# Side-chain replacements in a nanobody against a DUF2267 protein

The target was a DUF2267 domain-containing protein from Planctomycetota.

Target sequence: MTTVHHIDALDTTVQTTHQWLTDICHRMGWTDQHQAYHALRAVLHVLRDRLPVNEAAALGAQLPLLIRGIYYEGWHPAGKPLKFRTKGELLAHLAPEFRNDPSVDLEKVSQAVFDVVATHVSAGEVDSVIRCMPPAIRDLWA

Starting nanobody, the first template (both chains numbered sequentially): QVQLQESGGGLVQAGGSLRLSCAASGSITSDSVPGWYRQAPGKQREFVAISYKGATHYAGSVKGRFTISRDNAKNTVYLQMNSLEPEDTAVYYCNVIQGPRSYWGQGTQVTVSA

All structures were computer models, and their effects on binding were predicted, not measured.

## 1. Position 52

Changing binder tyrosine 52 to lysine, in CDR2, sharply lowered predicted affinity. The tyrosine had rested against target Ala95, Pro96 and Arg99, and the mutant could not be placed reliably. Losing the ring and bringing positive charge near that arginine may both have contributed.

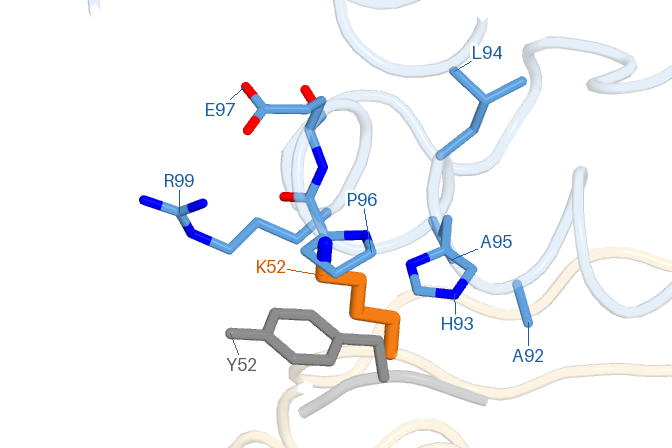
Tyrosine 52 to lysine is overlaid on the template's pose near target Ala95, Pro96 and Arg99, with the old side chain gray, the new orange and the target blue. The close-ups each come from a single predicted structure, whose polar contacts are dashed; the text goes by what most predictions agree on, which may be fewer bonds.

## 2. Positions 50, 52 and 99

Together, isoleucine 50 to phenylalanine, tyrosine 52 to phenylalanine and glycine 99 to aspartate were predicted to be helpful. Phe50 retained target Leu91 and Ala92 and reached Ala95, Phe52 kept the tyrosine's partners, and binder Asp99, in CDR3, made no lasting contact. Binder Asp31 and Arg45 gained salt bridges to target Arg99 and Glu89, respectively, while binder Tyr37 and Gln44 lost contact with target Gly88 and Ala136. Fuller nonpolar packing was a plausible cause, although no replacement was isolated. This mutant became the template.

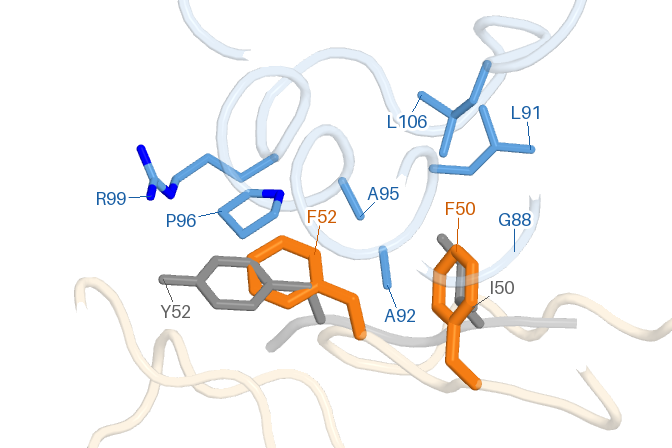
Isoleucine 50 and tyrosine 52, each changed to phenylalanine, are shown with target Leu91, Ala92, Ala95, Pro96 and Arg99.

## 3. Positions 33 and 50

Predicted affinity fell steeply with valine 33 to threonine and phenylalanine 50 to isoleucine. No dependable binding mode emerged. Val33, in CDR1, had touched target Ala92 and Pro96, so a hydroxyl there and a smaller residue at 50 may have weakened one nonpolar patch.

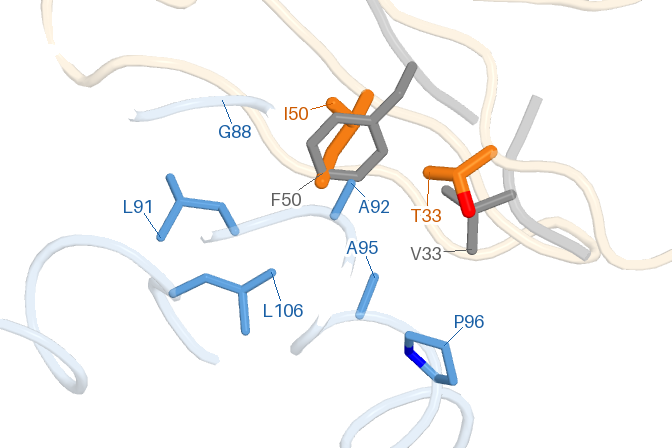
Valine 33 to threonine and phenylalanine 50 to isoleucine appear beside target Leu91, Ala92, Ala95 and Pro96.

## 4. Position 53

Lysine 53 to glutamine raised predicted affinity. The CDR2 lysine had lain near target Arg99, whereas the neutral glutamine only grazed it, probably relieving repulsion between positive charges. Binder Phe50 also gained contact with target Gly88. The replacement was carried forward.

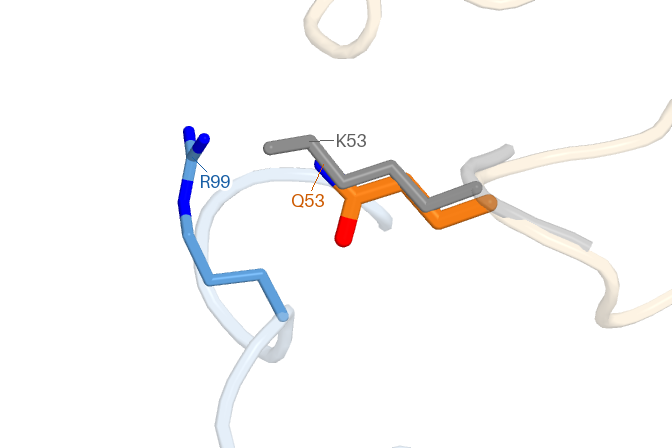
Lysine 53 to glutamine is shown with target Arg99.

## 5. Position 52

Phenylalanine 52 to tryptophan was predicted to be very harmful. The mutant's position on the target was uncertain, suggesting that the bulkier ring did not fit where phenylalanine had met target Ala95, Pro96 and Arg99.

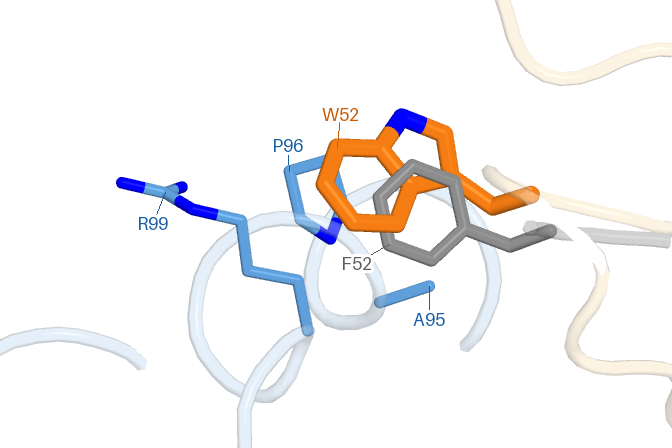
Phenylalanine 52 to tryptophan is drawn against target Ala95, Pro96 and Arg99.

## 6. Positions 31, 50 and 52

Combining aspartate 31 to glutamate, phenylalanine 50 to isoleucine and phenylalanine 52 to leucine greatly reduced predicted affinity. No credible complex was obtained. Glutamate preserved the charge that had paired with target Arg99, but both rings covering the target helix were gone, perhaps the greater loss.

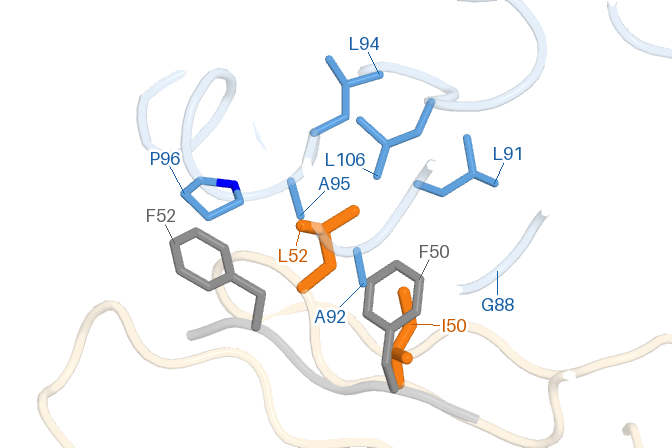
Phenylalanine 50 to isoleucine and phenylalanine 52 to leucine are overlaid on the template's pose near target Leu91, Ala92, Ala95 and Pro96.

## 7. Positions 50, 52 and 57

Phenylalanine 50 to methionine, phenylalanine 52 to leucine and histidine 57 to tyrosine were jointly predicted to be strongly harmful. The binding mode was unresolved. Flexible chains may have substituted poorly for flat rings, and the effect at His57, which had touched target Leu106, could not be separated.

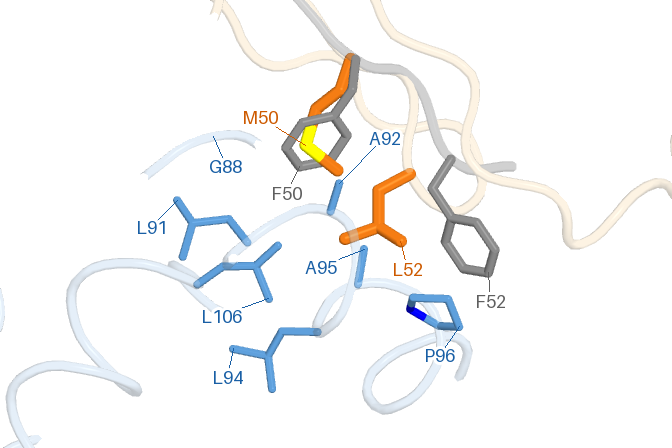
Phenylalanine 50 to methionine and phenylalanine 52 to leucine are superimposed on the template's pose beside target Leu91, Ala92, Ala95 and Pro96.

## 8. Positions 31, 50 and 53

With aspartate 31 to glycine, phenylalanine 50 to isoleucine and glutamine 53 to glycine, predicted affinity fell far. Position 31 lost its salt bridge to target Arg99, Ile50 held target Leu91 and Ala92 but not Gly88 or Ala95, and Gly53 made no stable contact. New contacts from binder Ala55 to target Pro102 and binder Ile97 to target Glu89 apparently did not compensate. The glycines may also have loosened the loops.

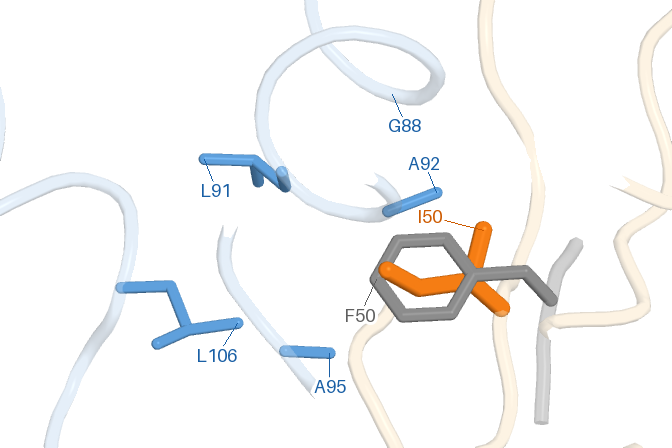
Phenylalanine 50 to isoleucine is shown among target Gly88, Leu91, Ala92 and Ala95.

## 9. Positions 31, 53 and 57

A large fall in predicted affinity followed aspartate 31 to glutamate, glutamine 53 to leucine and histidine 57 to glycine. Both phenylalanines remained, yet the mutant could not be positioned with confidence. Altered chemistry near target Arg99, or loss of the histidine against target Leu106, could have been responsible.

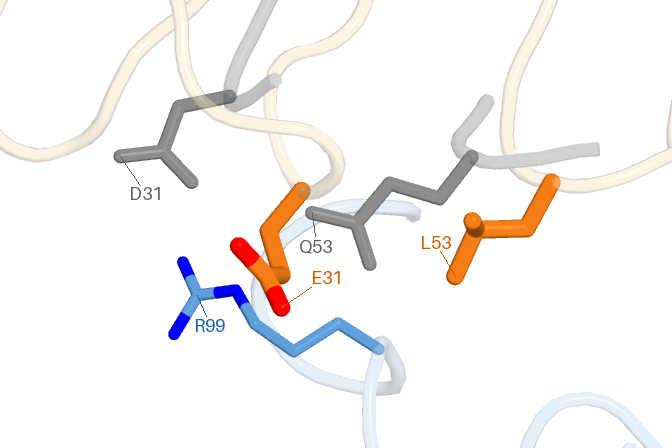
Aspartate 31 to glutamate and glutamine 53 to leucine appear with target Arg99.

## 10. Position 97

Isoleucine 97 to valine, in CDR3, was predicted to be harmful. Both residues touched target Ala92 and His93, so the contacts did not explain the difference. Valine, one carbon smaller, may have filled the space less snugly.

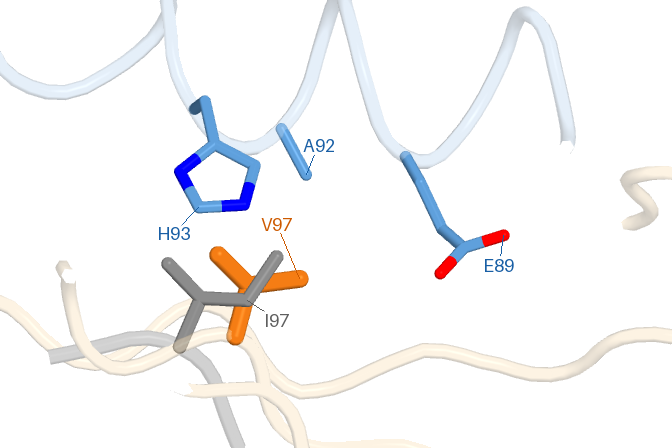
Isoleucine 97 to valine is drawn with target Glu89, Ala92 and His93.

## 11. Positions 50 and 52

Predicted affinity dropped markedly for phenylalanine 50 to tryptophan with phenylalanine 52 to threonine. The modelled placement was unreliable. Tryptophan may have crowded target Leu91 and Ala92, while small, polar threonine probably left target Ala95 and Pro96 poorly covered.

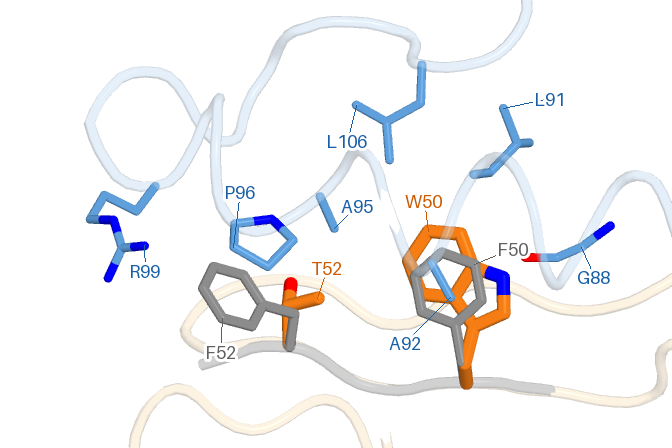
Phenylalanine 50 to tryptophan and phenylalanine 52 to threonine are overlaid on the template's pose near target Leu91, Ala92, Ala95 and Pro96.

## 12. Positions 50, 52 and 97

The combination of phenylalanine 50 to tyrosine, phenylalanine 52 to leucine and isoleucine 97 to arginine was predicted to be highly harmful. No convincing complex resulted. Besides removing the ring at 52, it introduced a hydroxyl and a charge where nonpolar side chains had met target Ala92, and any of these could have mattered.

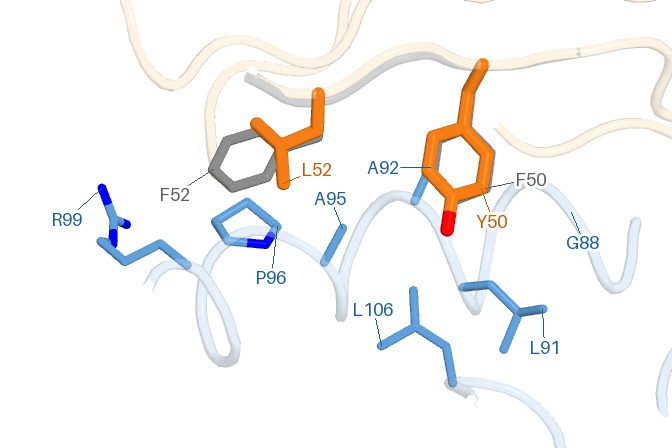
Phenylalanine 50 to tyrosine and phenylalanine 52 to leucine are laid onto the template's pose by target Leu91, Ala92, Ala95 and Pro96.

## 13. Position 52

Phenylalanine 52 to leucine alone lowered predicted affinity severely. Its binding mode was undefined, implying that target Ala95, Pro96 and Arg99 needed a flat ring as well as hydrophobicity. This replacement could have accounted for mutants 6, 7 and 12, so those said little about their other replacements.

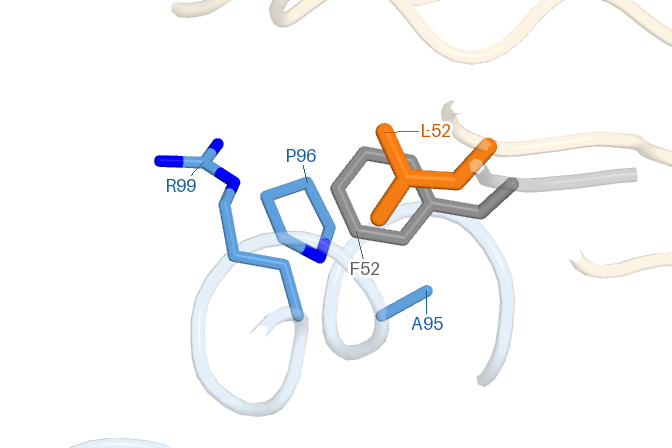
Phenylalanine 52 to leucine is shown against target Ala95, Pro96 and Arg99.

## 14. Positions 56 and 57

Predicted affinity rose with threonine 56 to phenylalanine and histidine 57 to tryptophan, both in CDR2. Whereas histidine had touched only target Leu106, Trp57 also lay against Ala95, Phe98, Arg99 and Pro102 and hydrogen-bonded to the Pro102 backbone. Phe56 merely brushed that proline, so the tryptophan probably contributed more, although neither was tested alone.

Binder Tyr37 regained its hydrogen bond to the target Gly88 backbone, and binder Gln44 and Ala55 met target Ala136 and Arg99, respectively. Binder Asp31 lost its salt bridge, and Phe50 its contact with target Gly88. This mutant became the template.

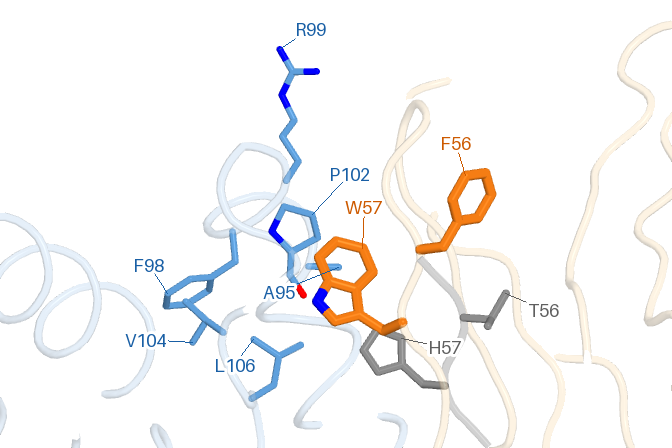
Threonine 56 to phenylalanine and histidine 57 to tryptophan appear with target Ala95, Phe98, Arg99, Pro102 and Leu106.

## 15. Position 32

Serine 32 to alanine, in CDR1, was predicted to be harmless. Neither residue consistently touched the target, in keeping with the essentially unchanged result. The template was retained.

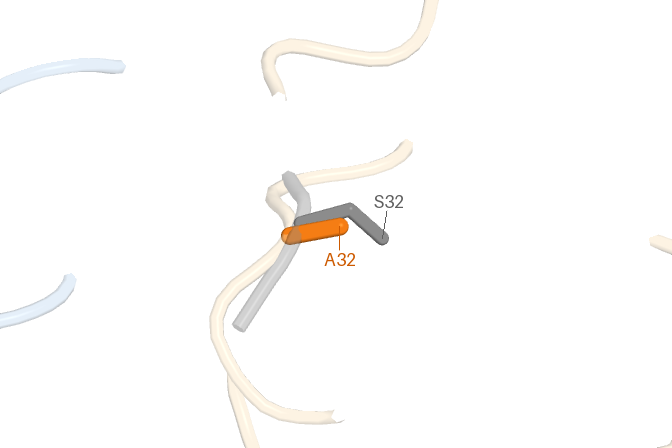
Serine 32 to alanine is shown with no target residue close enough to draw.

## 16. Position 52

Changing phenylalanine 52 to glutamate made predicted affinity fall sharply. No trustworthy arrangement of the complex was found. Although glutamate could in principle pair with target Arg99, it probably could not replace a ring against nonpolar Ala95 and Pro96.

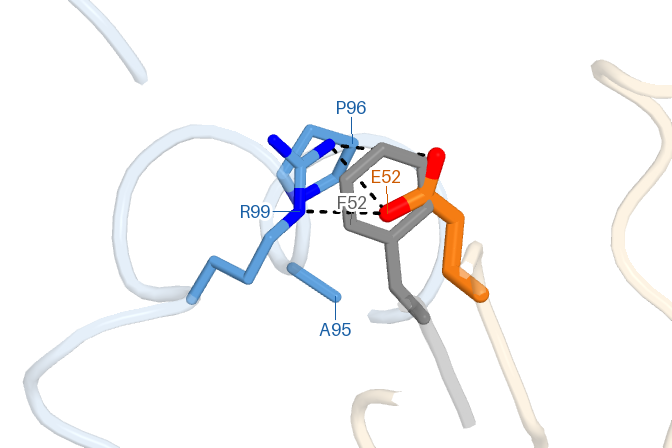
Phenylalanine 52 to glutamate is drawn beside target Ala95, Pro96 and Arg99.

## Final design and target preferences

Mutant 14 was best overall, with a confidently modelled interface and far higher predicted affinity than the starting nanobody. It carried Phe50, Phe52, Gln53, Phe56, Trp57 and Asp99, the last hydrogen-bonding to target His93 in the final model.

Final sequence: QVQLQESGGGLVQAGGSLRLSCAASGSITSDSVPGWYRQAPGKQREFVAFSFQGAFWYAGSVKGRFTISRDNAKNTVYLQMNSLEPEDTAVYYCNVIQDPRSYWGQGTQVTVSA

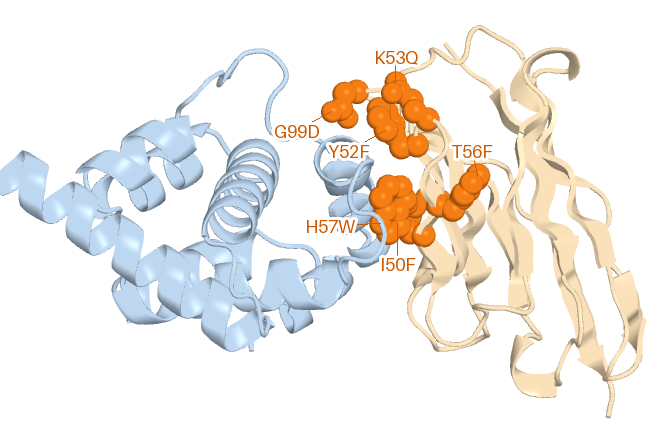
The final complex is shown with the target pale blue, the binder pale orange and side chains differing from the start as orange spheres.

The predictions favored aromatic CDR2 side chains over the target's helical face and adjoining loop. The best design placed Phe50 on target Leu91, Ala92, Ala95 and Leu106, Phe52 on Ala95, Pro96 and Arg99, and Trp57 between Ala95 and the Pro102 loop. Binder position 52 appeared particularly selective: phenylalanine or tyrosine fitted, while leucine, tryptophan, lysine and glutamate were each strongly disfavored.

Around this core, the models favored isoleucine over valine at binder position 97 and neutral glutamine over lysine at 53. Binder Val33, Phe47 and Trp104 supplied further packing, and binder Tyr37 and Ser102 hydrogen-bonded to target Gly88 and Glu89, respectively, although their individual contributions were not isolated. The predictions argued against shrinking the central nonpolar side chains, enlarging the ring at binder position 52 or placing positive charge beside target Arg99.